Engineer: Which surface does this nanobody cover? The target is the DnaB-like helicase N-terminal domain protein from Orientia tsutsugamushi.

Target sequence: MEKDLAKIAPNNIQAEQMILRAILINNRALYNINEFLLPEHFYEPLHGKIYKSINLIISKGISATVISLKNMLGNELVFEEIGGVDYLAKLTTLALS

Starting nanobody: QVQLVESGGGMVQPGGSLRLSCAASGFTDIITRFSWVRRAPGKGPEWVSDISAVFRNTYYADSVKGRFTISRDNAKNTLYLQMNSLKPEDTALYYCVKTIFDFDSSIVSWGQGTQVTVSS

Structure prediction before any mutation:
């Protein structure tokens, strides 16, 4: 069996997933992060898009949740085609465990 | 079941070019990345390039920047690696790799590899 690529890859996709989850668990975490982290810093473009949407929602005084993100992102053709709504739900699941 | 089949390897002189292909016979999943990884004789695996399946953002190892280009043809569900200005150091078995990232785990699929040999 060849070496596990994930162990040698120069990316932090899983760290990005955990950052987004942390913000969705507690939106106040964004205030500690948004001075240093921009949407374009994400290695995975979908994560950048979600992060941008979270910032926009919170800037309007609304809680960033699966529902509010779904409402903002659900009109995007690419997001729907890749199962993004199911991904948003999965993003928050570990908050309960 | 994901199936990855590489082709396009061969022998070429230094300074030459080759284009590798990788046919995918499965579906890409959410948060999927395609990569080229190479293994030179007597060495461990070295990551070369990857591309995001959906957004096509590309990334390269410093050793190949400016010489190699990763791309994807949606109609053919095929990944490519265009290799220009080839050097003897590029001699390796080149693998196509698909990774699906799922928070605490990942699903990694490897092709069988295609040999690239750069020599005079």

Analyst: It covers a mostly helical surface and the adjoining loops, where hydrophobic side chains mix with polar and charged ones. All structures and binding outcomes here are predicted by a model, and none is measured in an assay. Numbering runs sequentially along each chain, with no antibody scheme.

Engineer: What do the binder substitutions I30F in CDR1 and F55W in CDR2 do?

Analyst: The design ranks worse than the start. Both side chains grow, but neither this design nor the start has a reliable placement on the target, so contacts cannot explain the result.

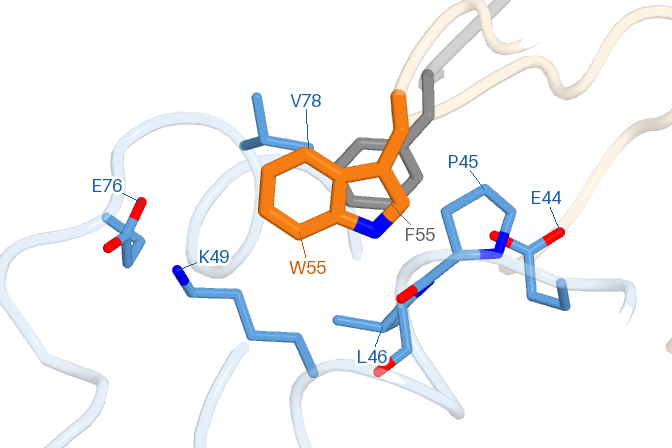
F55W, with the old side chain gray, the new one orange and target residues blue, including Pro45, Leu46 and Lys49. Dashes in these pictures mark polar contacts in a single prediction; the description keeps to bonds found in a majority of the models.

Engineer: And F103V, in CDR3?

Analyst: Predicted affinity decreases. An aromatic ring gives way to a small branched side chain, and the binding position stays uncertain.

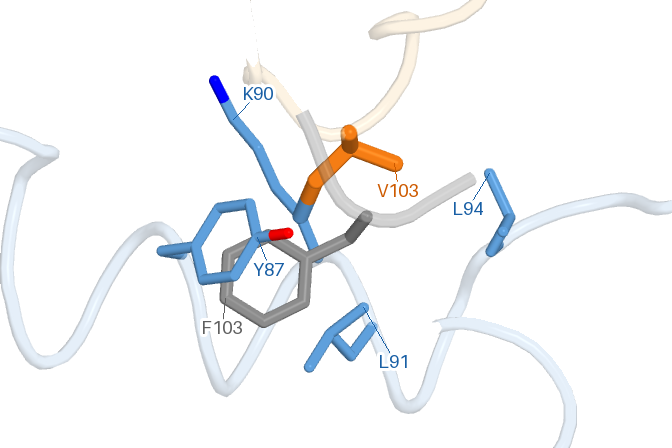
F103V in superimposed binders, beside target Tyr87, Lys90, Leu91 and Leu94.

Engineer: How about D50M in CDR2 with T99F in CDR3?

Analyst: That ranks worse than the start too. Two polar residues become hydrophobic, with no dependable complex to show which matters.

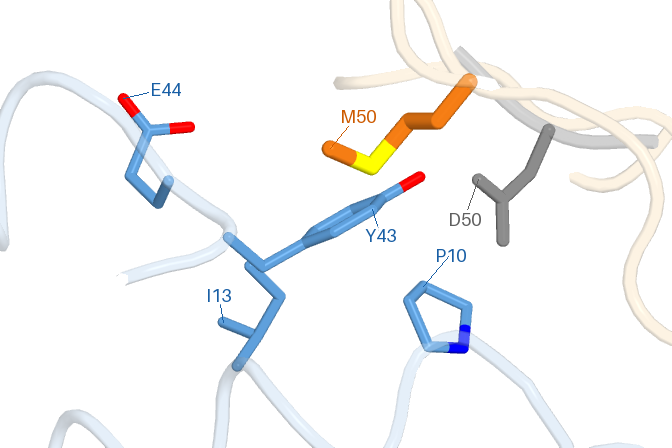
D50M near target Pro10, Ile13, Tyr43 and Glu44.

Engineer: What happens with D102Q in CDR3?

Analyst: It lowers predicted affinity. Exchanging the negative charge for a neutral amide leaves the placement unresolved.

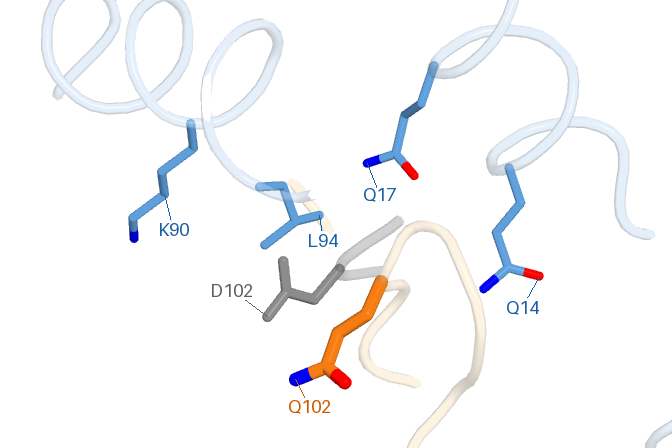
D102Q near target Gln14, Gln17, Lys90 and Leu94.

Engineer: And N57L in CDR2, with F103Q and D104L in CDR3?

Analyst: The design ranks worse, so the start remains the best design so far. Hydrophobic character moves from position 103 to 57 and 104, without any trustworthy contacts to interpret.

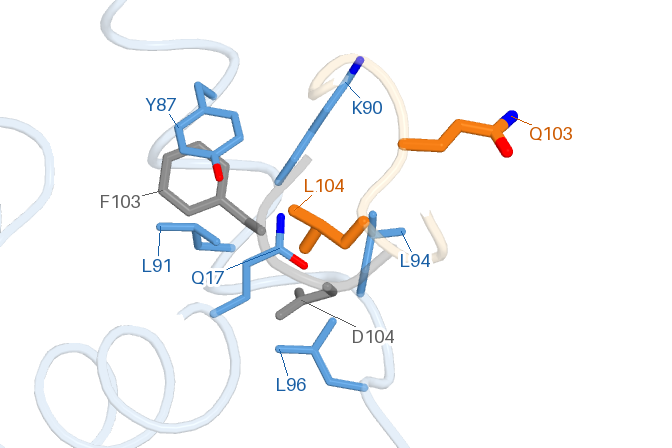
F103Q and D104L in superimposed binders, near target Gln17, Tyr87, Leu94 and Leu96.

Engineer: What about R33Y in CDR1, with F101Y and D104F in CDR3?

Analyst: This ranks far better and becomes the best design so far. The nanobody now takes a well-defined position. Its Tyr33 rests against target Ile13 and Tyr43 and hydrogen-bonds to Glu44. Binder Tyr101 meets target Ile13 and makes a backbone hydrogen bond to Gln17, while binder Phe104 lies against target Met18 and Leu96. Those nonpolar neighbors plausibly suit a ring better than an aspartate, though no single substitution can take the credit.

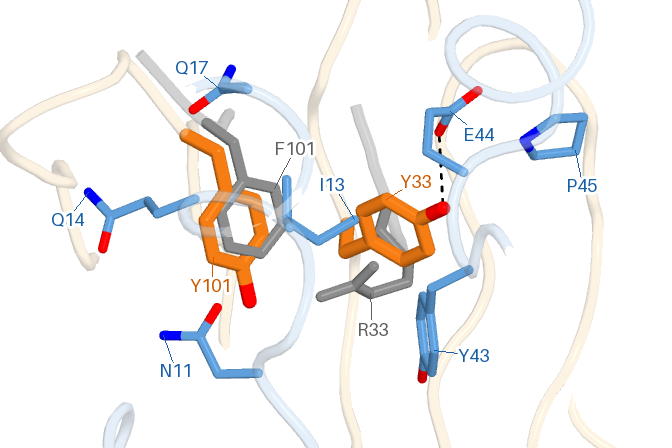
R33Y and F101Y near target Ile13, Gln17, Tyr43 and Glu44.

Engineer: Building on that, what does Y59F in CDR2 do?

Analyst: Predicted affinity decreases, so Tyr59 stays. Either ring contacts target Tyr43, but phenylalanine lacks the hydroxyl that bonds to that residue's backbone, a likely reason for the drop. The backbone hydrogen bond from binder Phe103 to target Gln17 also disappears.

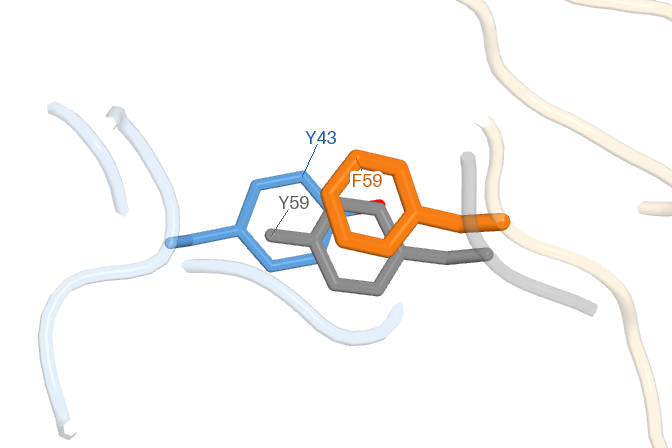
Y59F beside target Tyr43.

Engineer: How do N57R and D102F fare together?

Analyst: They rank better, and both carry forward. Binder Arg57 still lies against target Pro45 but loses asparagine's hydrogen bond to the Tyr43 backbone. Binder Phe102 gives up a salt bridge with target Lys90 and only grazes Gln14 and Gln17. Elsewhere, binder Asp50 gains packing against target Tyr43, while binder Phe55 loses contact with target Glu44 and binder Phe103 its backbone bond to target Gln17. These changes, mostly losses, do not explain the improvement.

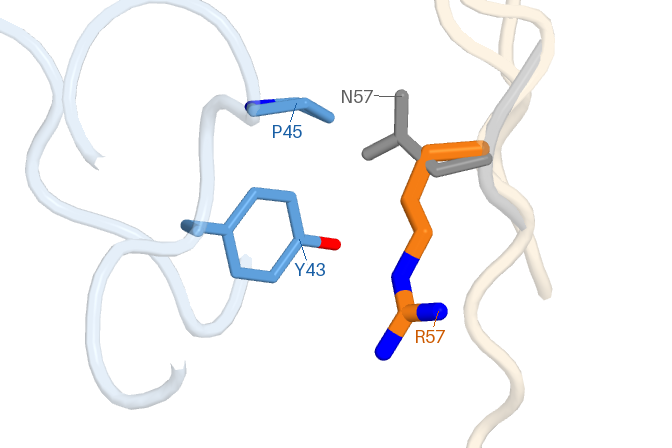
N57R beside target Tyr43 and Pro45.

Engineer: What does D50T do?

Analyst: Predicted affinity falls sharply. Binder Asp50 touches target Tyr43 and hydrogen-bonds to it, whereas the threonine design has no settled placement. A carboxylate probably partners the tyrosine hydroxyl better than a short, branched alcohol does.

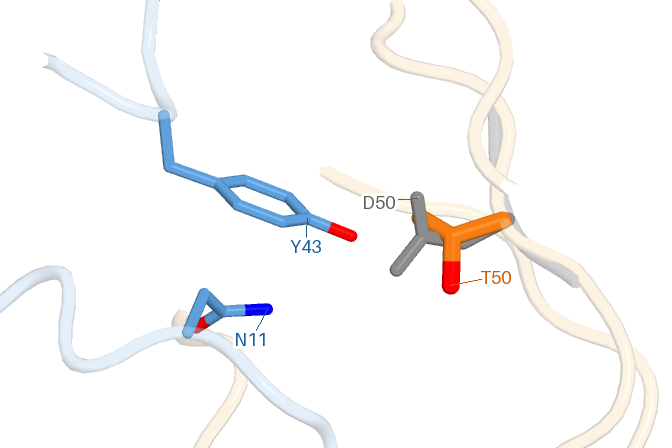
D50T in superimposed binders, near target Asn11 and Tyr43.

Engineer: And F103V, this time on the best design so far?

Analyst: Predicted affinity increases, and Val103 is kept. It retains contact with target Tyr87, Lys90, Leu91 and Leu94 but no longer leans on Gln17, which now bonds to the backbones of binder Phe102 and Phe104. Binder Ile31 also gains target His47, although binder Tyr33 loses target Ile13 and binder Ser105 its backbone bond to target Gln14. The smaller side chain may let the loop settle around Gln17. Since the same substitution ranks worse on the start, its benefit seems to depend on the intervening changes.

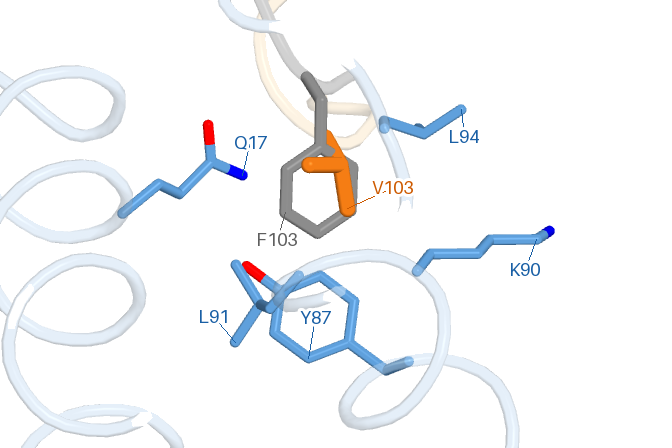
F103V near target Gln17, Tyr87, Lys90, Leu91 and Leu94.

Engineer: What about D50V?

Analyst: The design ranks far worse and cannot be placed reliably. Valine's side chain cannot reproduce the hydrogen bond to target Tyr43. Taken with the threonine result, this suggests a specific preference for aspartate.

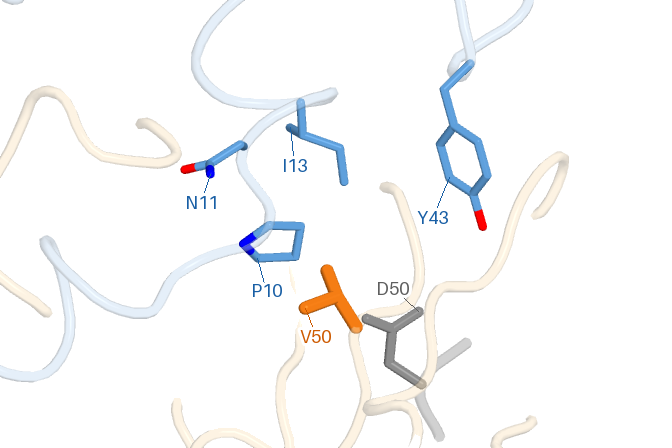
D50V near target Pro10, Asn11, Ile13 and Tyr43.

Engineer: How does Y33P with R57S compare?

Analyst: It ranks far worse, and the binding position becomes uncertain. Proline removes the ring that meets target Tyr43 and the hydroxyl suited to Glu44, and it may distort CDR1. Serine offers less surface than arginine to target Pro45. Either could contribute.

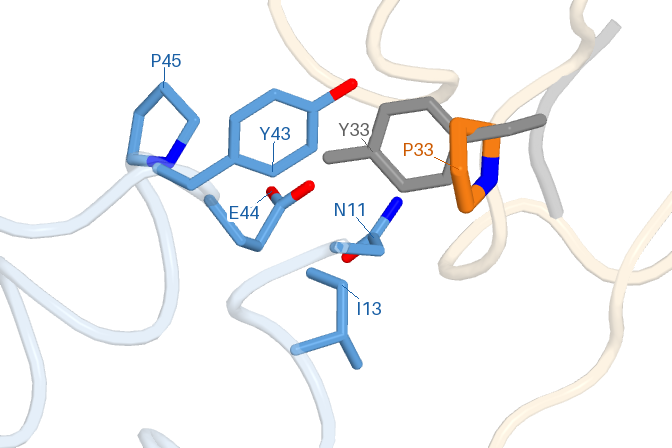
Y33P near target Ile13, Tyr43, Glu44 and Pro45.

Engineer: What of R57N, V103F and F104D together?

Analyst: Predicted affinity decreases. Binder Asn57 still meets target Pro45. Binder Phe103 takes over much of Phe104's role, with backbone bonds to target Gln14 and Gln17 and packing on Met18 and Arg21, while binder Asp104 hardly reaches the target. Among other shifts, binder Asp29 gains a salt bridge with target Lys90 and binder Ile31 loses target His47. Positions 103 and 104 no longer cover target Leu94 and Leu96, which may outweigh the gains.

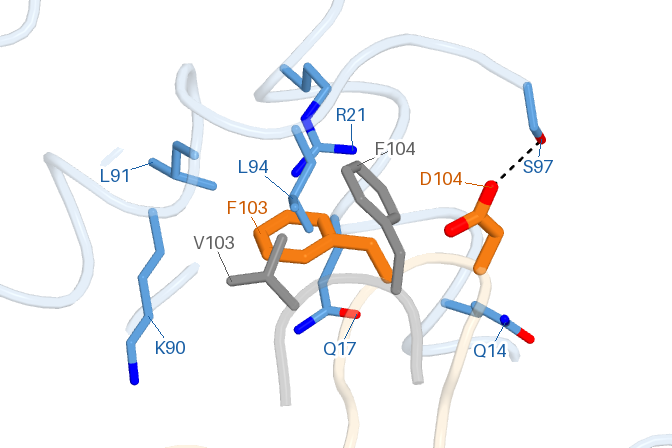
V103F and F104D near target Gln14, Gln17, Arg21, Lys90 and Leu94.

Engineer: And D29F in CDR1 with F102D?

Analyst: A large decrease in predicted affinity follows, with no dependable complex. In the best design so far, Asp29 has no consistent target contact, and Phe102 bonds to target Gln17 through its backbone. An earlier design docks well with Asp102, so the contacts leave the cause unclear.

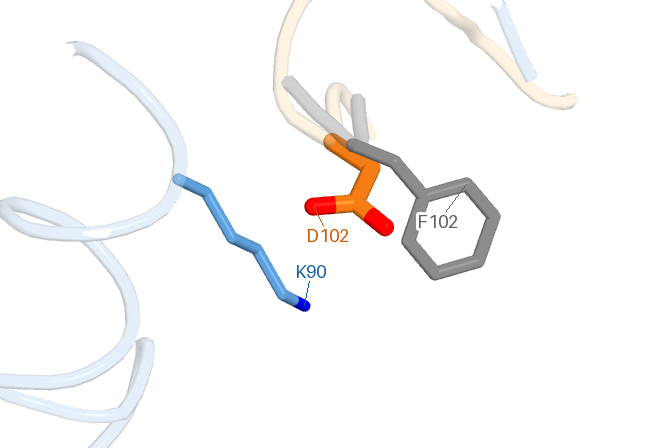
F102D beside target Lys90.

Engineer: What happens with Y101V, V103P and F104R?

Analyst: This design ranks far worse and loses its defined placement. Valine removes the ring against target Ile13, proline constrains a loop whose backbone makes hydrogen bonds, and arginine could bring positive charge near target Arg21. These possible costs cannot be separated.

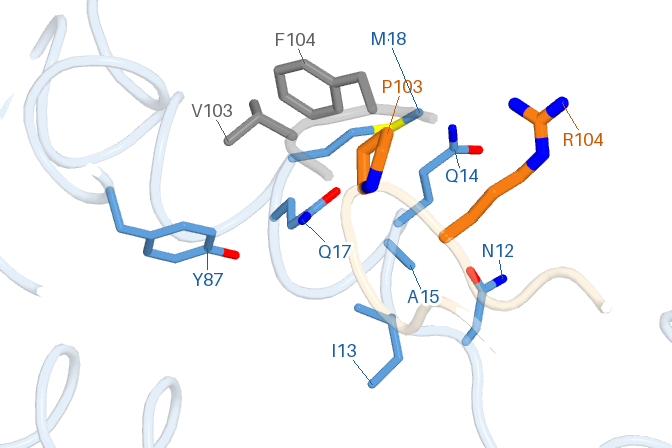
F104R and V103P in superimposed binders, near target Gln14, Gln17, Met18 and Tyr87.

Engineer: How about Y33N with V97L, at the base of CDR3?

Analyst: Predicted affinity decreases steeply, and the complex is unresolved. Binder Val97 only brushes target Leu5, whereas binder Tyr33 engages target Tyr43 and Glu44. Losing the tyrosine seems the likelier cause, though the larger leucine could also disturb the loop.

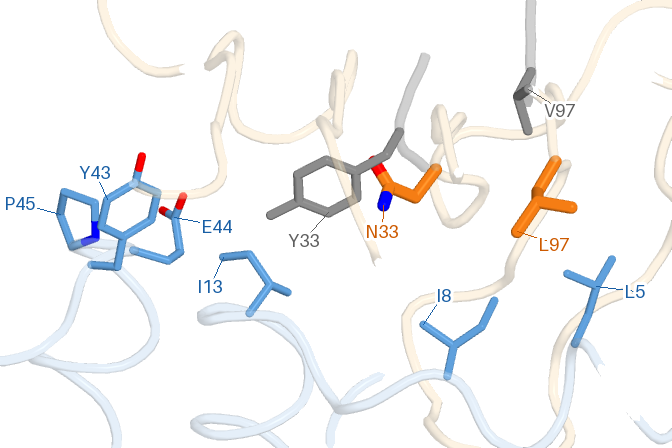
Y33N and V97L near target Leu5, Ile8, Tyr43 and Glu44.

Engineer: Which design is best overall?

Analyst: The one carrying R33Y, N57R, F101Y, D102F, F103V and D104F. It ranks far better than the start and has a confidently predicted interface.

Its sequence is: QVQLVESGGGMVQPGGSLRLSCAASGFTDIITYFSWVRRAPGKGPEWVSDISAVFRRTYYADSVKGRFTISRDNAKNTLYLQMNSLKPEDTALYYCVKTIYFVFSSIVSWGQGTQVTVSS

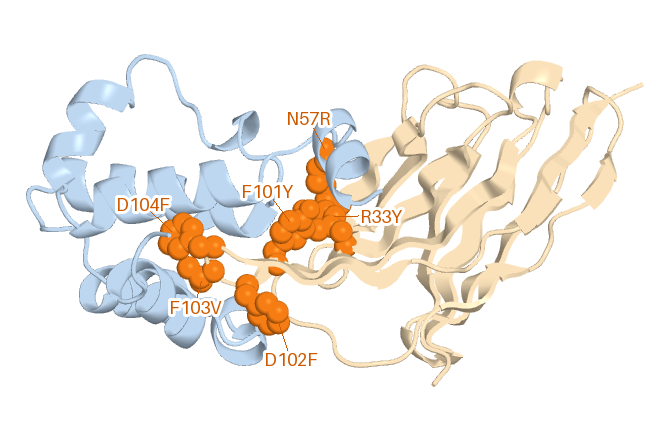
The whole final complex, with the target pale blue, the binder pale orange and side chains that differ from the start as orange spheres.

Engineer: So what does this target want from a binder?

Analyst: The predictions favor a hydrophobic CDR3 whose backbone can bond to target Gln14 and Gln17. In this setting, that means a compact Val103 against target Tyr87, Lys90, Leu91 and Leu94, an aromatic Phe104 over target Met18, Arg21 and Leu96, and Tyr101 against target Ile13. Around target Tyr43 and Glu44, they favor rings and hydrogen-bonding groups, supplied by binder Tyr33, Asp50 and Tyr59.

Nonpolar packing completes the modelled interface. Binder Ile30, Ile31, Val54 and Phe55 cover the patch around target Leu46 and Ile82, while framework Val37, Pro45, Trp47 and Trp110 meet the target's N-terminal stretch.

The predictions argue against threonine or valine at binder position 50 and against removing the Tyr59 hydroxyl. With less certainty, because the substitutions come in groups, they also disfavor losing the ring at 33 or putting a charge at 104.